# Substitutions in a minibinder against an archaeal peptidoglycan binding-like protein

Target, an archaeal peptidoglycan binding-like domain-containing protein (possibly a single domain of it): MLGGLYGFFIGFEEEPFTGEFGDRNLSSGMKGDDVTRLQEILNAAHEEKIGVDGSFGSQTEGAVKAFQEEDGLTVDGIVGKMTSAALQVIEIVETIDDEDTDEDIVQAETAFQKLISDMPFDVEQAIQKIWKRRLGLKIESLTIWWE

Starting design, a 68-residue minibinder: QRRSASEEEIEELRKEIRLIAKVFKRMVRRLKRRARNAAEKKDVKEIKRIFYGLLLPMIQKLKRMESQ

Here is the predicted structure of the unmutated complex.
């Protein structure tokens, strides 16, 4: 039985995709409003700009691979779940200015402490090992290393 | 007029994701400023990968809640 083939949408390329960014994997040859948003996010994150035309061409594929390489993701030029999530995080990060109040730092510390308490211990240890090795600091207090 | 419980949960999750993104931005920036060799640059990539993995289920949850 070829059940996997029936699960793939072999759509008509002549109709534009109308779903949201992240609803499907994106790769070379695809088109739609989600490709337009992909291109805009990549341009916000990188100095080297690509065309924003809603068509996943060689420039877009190259930019995706560069993003994946820089961010430690699988370098395949395909915008799957992890790459899509990373790009959505970058989109958020690009809206965050660098002028934090003391209240901003306290709120961020509270959210980070909750994240630490909920994450697997081996993940926490991996972050701490890098942080201590490179900065000589512990991750327990943002006010010590928030700069 | 009071927000529904689901609207309050959506806003709370959105705020939490944004706060963690702030932490992510600062950690990466601080590590990148000091990264000189391949091993140090690899550590920056590893921190990025870890944070994306932590945020992925939160982002997926937010997307599911917003589509209902």
């Amino acid at each position: 039985m070829l059940g996997g083939l029936y699960g793939f949408f072999i759509g008509f390329e002549e109709e534009p995709f109308t779903g949201e960014f992240g609803d499907r994997n994106l790769s070379s040859g695809m088109k739609g409003d989600d490709v337009t948003r992909l291109q805009e996010i990549l341009n916000a994150a990188h100095e080297e700009k690509i065309g924003v035309d809603g068509s996943f061409g060689s420039q877009t594929e190259g930019a995706v691979k560069a993003f994946q390489e820089e961010d430690g993701l699988t370098v395949d030029g395909i915008v799957g779940k992890m790459t899509s999530a990373a790009l959505q995080v970058i989109e958020i990060v690009e809206t965050i200015d660098d002028e934090d109040t003391d209240e901003d730092i306290v709120q961020a510390e509270t959210a980070f402490q909750k994240l630490i308490s909920d994450m697997p211990f081996d993940v926490e240890q991996a972050i701490q090992k890098i942080w201590k090795r490179r900065l000589g600091l512990k991750i327990e207090s943002l006010t010590i290393w928030w700069e | 007029q009071r927000r529904s419980a689901s609207e309050e949960e959506i806003e709370e999750l959105r705020k939490e994701i944004r706060l963690i993104a702030k932490v992510f931005k600062r950690m990466v920036r601080r590590l990148k400023r000091r990264a000189r060799n391949a091993a140090e640059k690899k550590d920056v990539k590893e921190i990025k990968r870890i944070f994306y993995g932590l945020l992925l289920p939160m982002i997926q949850k937010l997307k599911r809640m917003e589509s209902q």

The site was largely helical. The binder's first helix lay along target V93, I96, A111, F112 and W145, near the acidic loop residues D98 and D100. Its second helix met target D71, A85, V89, I127 and I130. All structures and binding outcomes here came from computational prediction, and none was measured experimentally.

Each step was made on the working design, the best one up to that point, and compared with it. Substituted positions always belong to the binder.

## Step 1: A21->G and L31->Y

In the first helix, A21 grazed target I92, V93 and I96, while L31 rested against target W131, R134 and L135. The pair was predicted to be deleterious and was dropped. G21 no longer reached I92, and Y31 kept R134 and L135 but lost W131. Glycine may have loosened the helix, or the rigid tyrosine ring may have fitted less well than leucine.

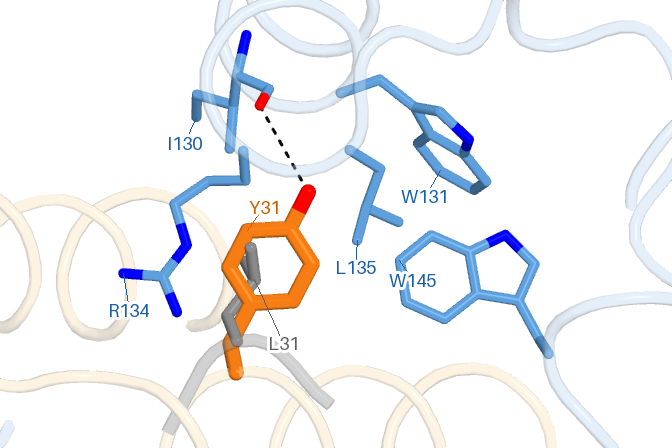
L31->Y beside target W131, R134 and L135, with the old side chain in gray, the new one in orange and target residues in blue. The close-ups each come from a single predicted structure, whose polar contacts are dashed; a bond that most other predictions lack is treated as absent in the text.

## Step 2: K22->L and I59->F

K22, in the first helix, touched target I96 and formed a salt bridge with D100. I59, in the second, touched target Q88. Together the substitutions were predicted to boost binding, and both entered the working design. L22 gave up the salt bridge and lay against I96 and D104, while F59 spread across target A85, Q88, V89 and I92. Greater burial of nonpolar surface was a likely reason, although neither substitution was tested alone.

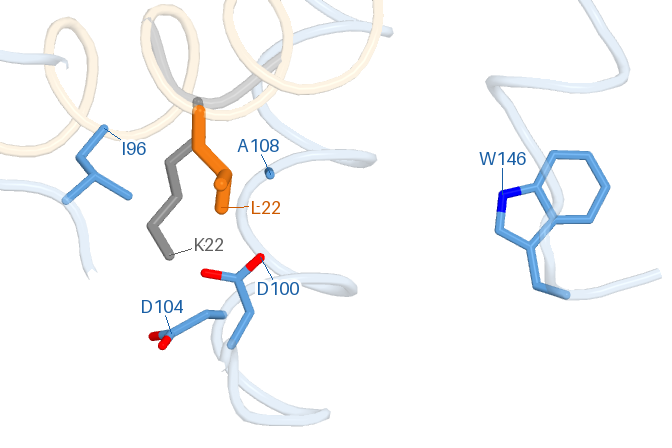
K22->L with target I96, D100 and D104.

## Step 3: L56->K

L56 sat in the second helix against target K81 and A85. Lysine here was predicted to be strongly deleterious and was not kept. K56 contacted target A86 and formed a salt bridge with D71 instead, while binder R18 lost its hydrogen bonds to target T95. The new charge pair apparently could not make up for leucine's nonpolar fit.

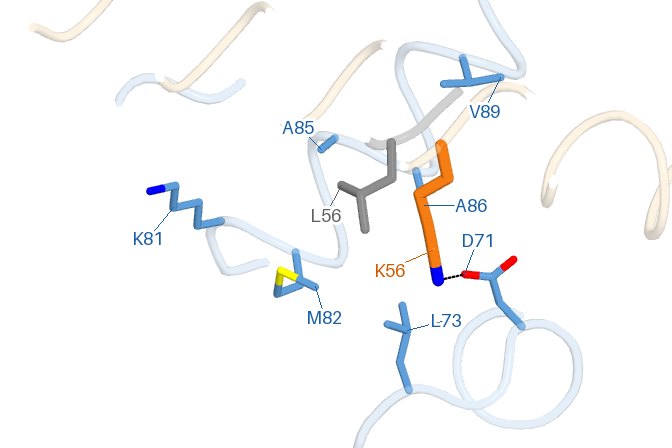
L56->K among target D71, K81, A85 and A86.

## Step 4: V23->I and R34->G

V23 contacted target A108 and F112, and R34, farther along the first helix, contacted target L135. This combination was predicted to be beneficial and was carried forward. I23 met target A111, F112 and L142. G34 only brushed target R134, but binder L31 and E40 gained backbone hydrogen bonds with that residue. Isoleucine may have filled the hydrophobic patch better, or glycine may have let the end of the helix settle closer.

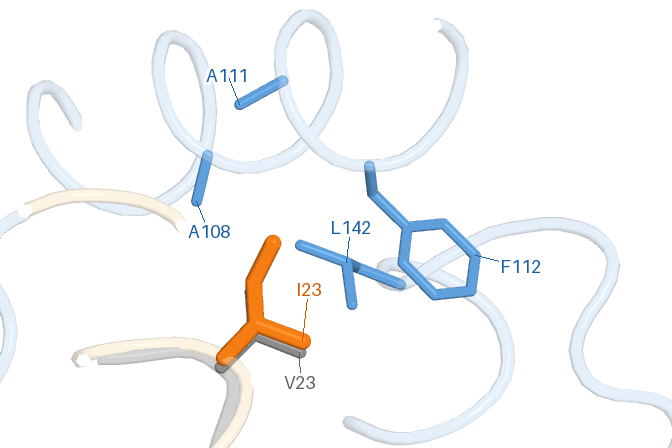
V23->I with target A108, A111, F112 and L142.

## Step 5: Q60->N

Q60, in the second helix, made only glancing contact with target K81. Shortening it was predicted to diminish binding sharply, so glutamine stayed. N60 had no stable target contact, and the distant hydrogen bonds from binder R18 to target T95 disappeared. The local contacts did not explain so large an effect, though asparagine's lower helix propensity may have contributed.

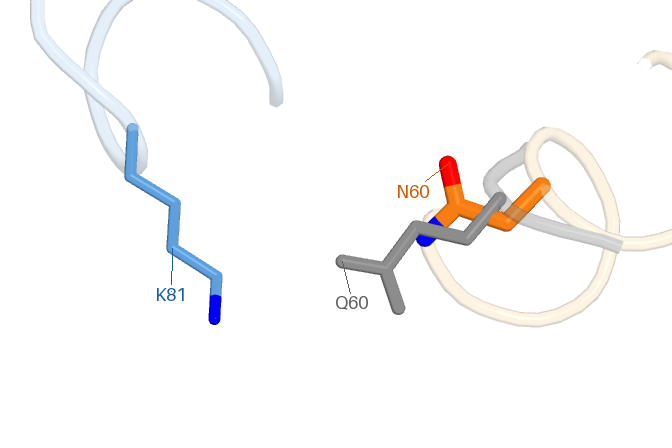
Q60->N near target K81.

## Step 6: L55->H

L55, in the second helix, leaned on target V89. Histidine was predicted to boost binding and joined the working design. H55 touched the same valine, while contacts were lost between binder I23 and target A111 and between binder F51 and target L115. These changes offered no clear explanation for the gain.

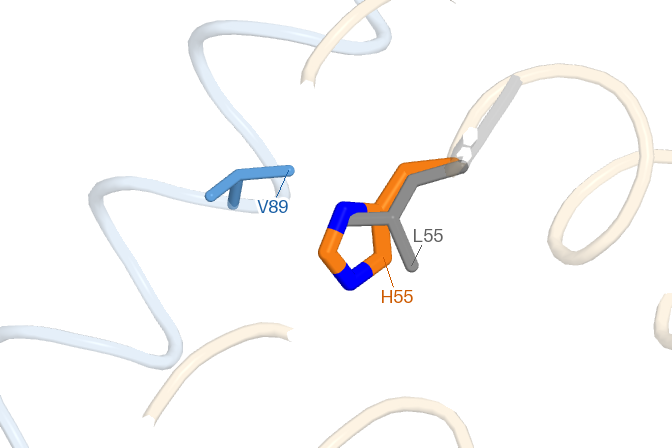
L55->H beside target V89.

## Step 7: R18->P and F51->Y

R18, in the first helix, hydrogen-bonded to target T95, including its backbone. F51, in the second, lightly touched target L115 and I127. The pair was predicted to be highly deleterious and was discarded. The complex could not be modelled with confidence, so no new contacts could be assigned. Proline lacks the amide hydrogen a helix needs and was the likelier cause, but the tyrosine hydroxyl could also have been unwelcome among nonpolar neighbours.

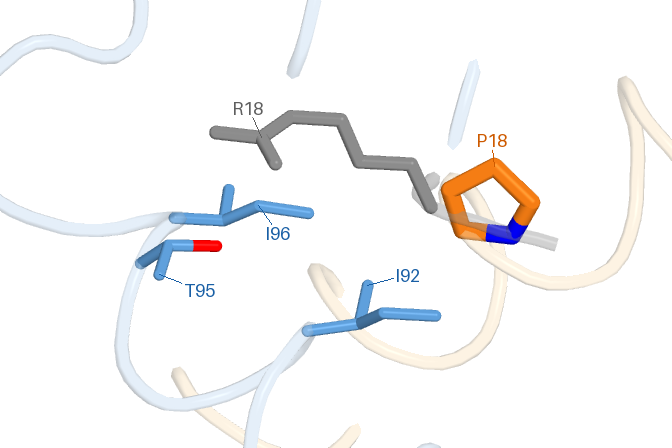
R18->P with target I92, T95 and I96.

## Step 8: E16->L and I20->T

In the first helix, E16 formed a salt bridge with target K114, and I20 lay against target A111 and L115. The predicted effect was neutral, leaving the working design unchanged. L16 lost the bridge but reached A111, and T20 retained only L115. Leucine may have covered the surface that the smaller threonine vacated.

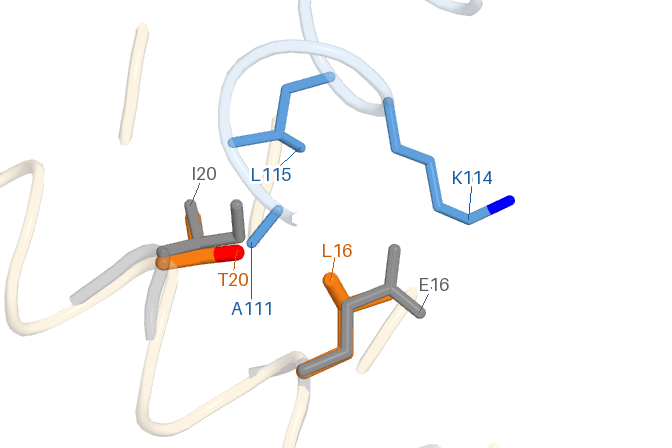
E16->L and I20->T with target A111, K114 and L115.

## Step 9: A21->Y and I23->L

A21 touched target I92, and I23 contacted target A108, F112 and W146. These substitutions were predicted to diminish binding severely, and neither was retained. No reliable binding arrangement emerged. Tyrosine may have been too bulky for the space alanine occupied, although leucine's different branching could also have disturbed the fit.

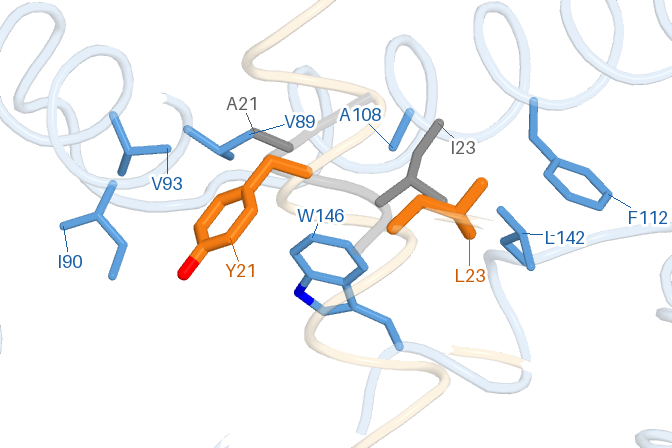
A21->Y and I23->L with target V89, V93, A108, F112 and W146.

## Step 10: R26->M and L56->A

R26, in the first helix, formed a salt bridge with target D100, lay against W146 and hydrogen-bonded to the E147 backbone. L56 covered target K81, M82 and A85. The pair was predicted to be deleterious and was set aside. M26 contacted target L142, W145 and W146 without the polar bonds, and A56 scarcely reached A85. Either the missing charge or the lost leucine bulk could have been responsible, the latter in keeping with step 3.

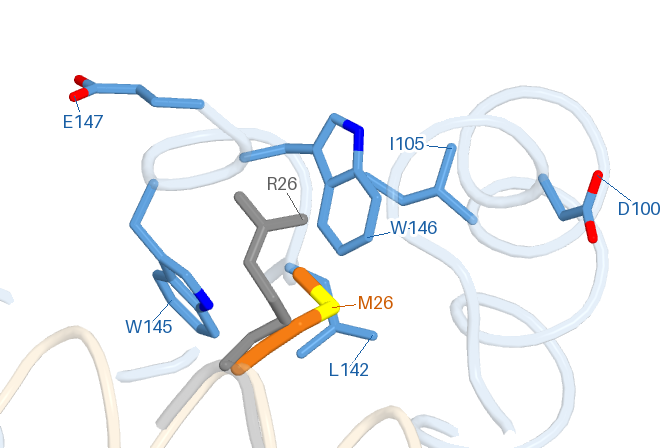
R26->M with target D100, L142, W145, W146 and E147.

## Step 11: D43->E

D43, in the second helix, touched target I130 and formed salt bridges with R133 and R134. Glutamate was predicted to be neutral and was not adopted. E43 preserved all these interactions, suggesting that the flexible arginines could accommodate an acid of either length.

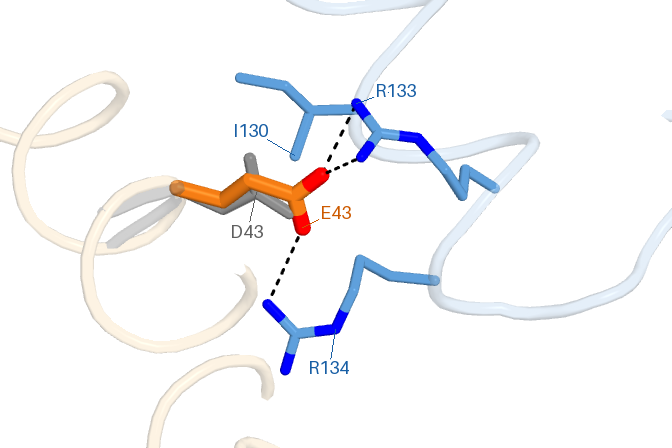
D43->E with target I130, R133 and R134.

## Step 12: E16->Y

The salt bridge partner of target K114, E16, was this time replaced alone. Predicted binding was essentially unchanged, and glutamate remained. Y16 lay against target A111 and K114 and hydrogen-bonded to the L115 backbone. As in step 8, new contacts seemed able to stand in for the charge pair.

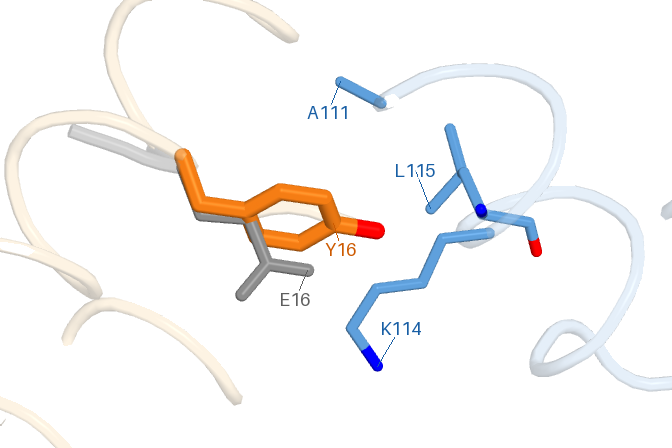
E16->Y with target A111, K114 and L115.

## Step 13: R29->N

R29, in the first helix, only skimmed target D98 and E147 in the working design. The substitution was predicted to be neutral and was not carried forward. N29 made no lasting target contact, so the arginine had probably contributed little despite its acidic neighbours.

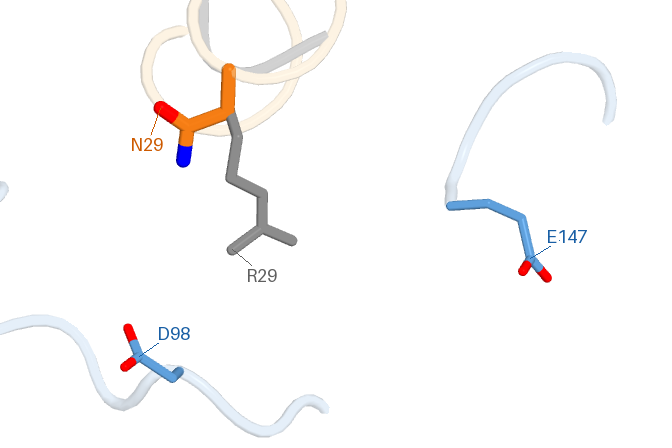
R29->N near target D98 and E147.

## Step 14: K63->R

K63, late in the second helix, formed a salt bridge with target D23. Arginine was predicted to leave binding about the same, and lysine stayed. R63 kept the bridge and also touched target E20. Either positive side chain appeared adequate for this acidic loop.

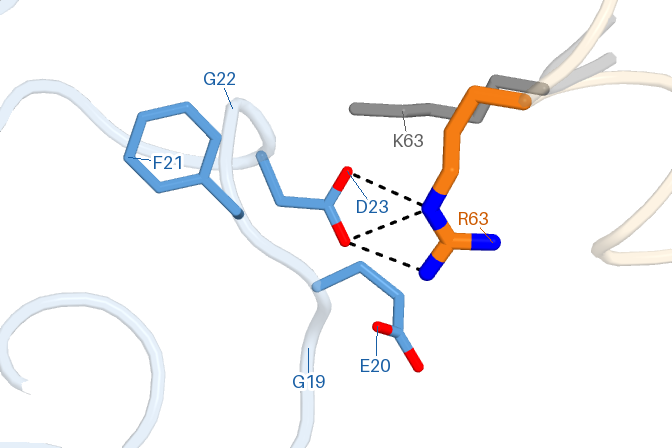
K63->R with target E20 and D23.

## Step 15: R26->K

R26 linked target D100, W146 and the E147 backbone. Its replacement by lysine was predicted to be neutral, so the working design stood. K26 retained the D100 salt bridge and lay against target W145 and W146, without the backbone hydrogen bond. That bond therefore seemed dispensable when a long, positively charged side chain remained.

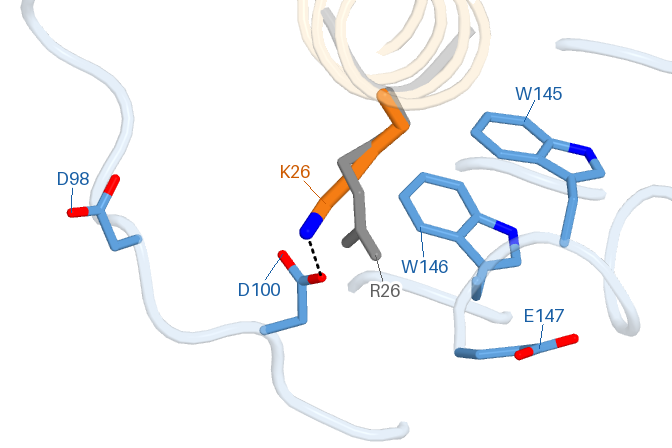
R26->K with target D100, W145, W146 and E147.

## Step 16: R18->Q and L56->Q

R18 hydrogen-bonded to target T95, and L56 rested on target K81, M82 and A85. The two glutamines were predicted to be strongly deleterious and were rejected. Q18 lost T95 and only grazed target I92 and I96, while Q56 kept just A85. Both losses may have mattered, since the T95 bonds had also vanished in steps 3 and 5, and every design lacking L56 had fared worse.

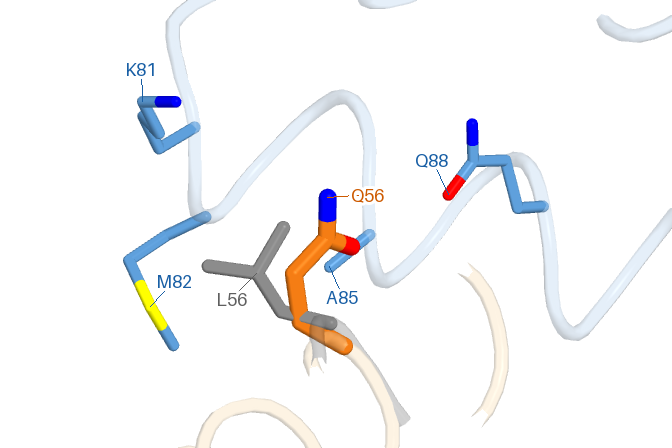
L56->Q with target K81, M82 and A85.

## Step 17: F24->Y and I47->F

F24, in the first helix, contacted target V89 and V93, while I47, in the second, contacted target I127 and I130. The pair was predicted to be neutral and was not kept. Y24 and F47 held the same partners, although binder E40 and D43 lost polar bonds with target R134. Both nonpolar patches seemed to tolerate these larger side chains without a net gain.

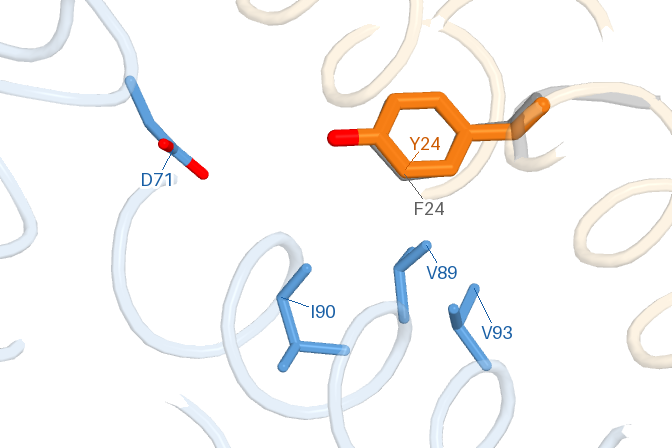
F24->Y with target D71, V89 and V93.

## The final design and what the target favors

The best design overall was the one from step 6, carrying K22->L, V23->I, R34->G, L55->H and I59->F. It was predicted to bind far better than the starting design, and its interface was modelled with confidence.

Final design: QRRSASEEEIEELRKEIRLIALIFKRMVRRLKRGARNAAEKKDVKEIKRIFYGLHLPMFQKLKRMESQ

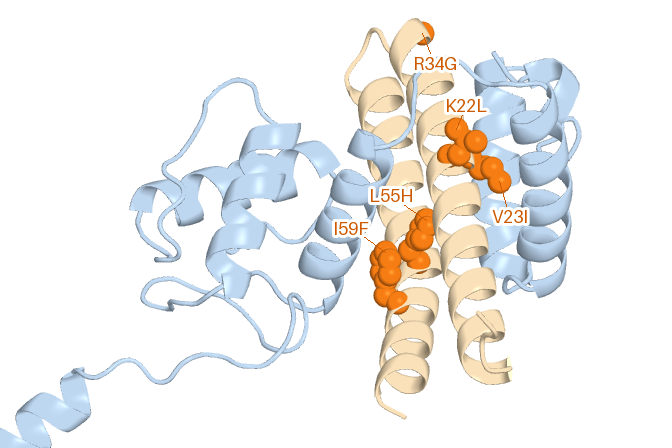
The whole final complex, with the target in pale blue, the binder in pale orange and side chains that differ from the start as orange spheres.

The predictions favored a largely nonpolar interface across both binder helices. In the first, L22 met target I96 and W146, I23 met target F112, an aromatic ring at 24 covered target V89 and V93, and M27 and L31 met target W131. In the second, L56 lay on target K81, M82 and A85, with F59 over the neighbouring surface from A85 to I92. Histidine was preferred to leucine at 55, for unclear reasons. The substitutions at 22, 23, 34 and 59 were supported only as pairs.

Around this core, the predictions favored keeping R18 against target T95. They accepted either basic residue at 26 and 63, facing target D100 and D23 respectively, and either acid at 43, facing target R133 and R134. Binder positions 16 and 29 tolerated the replacements tried.

The clearest changes to avoid were lysine at 56 and asparagine at 60, each strongly deleterious on its own in the predictions. Paired substitutions also argued, less directly, against alanine or glutamine at 56, proline or glutamine at 18, and glycine or tyrosine in place of the small, helix-favoring A21.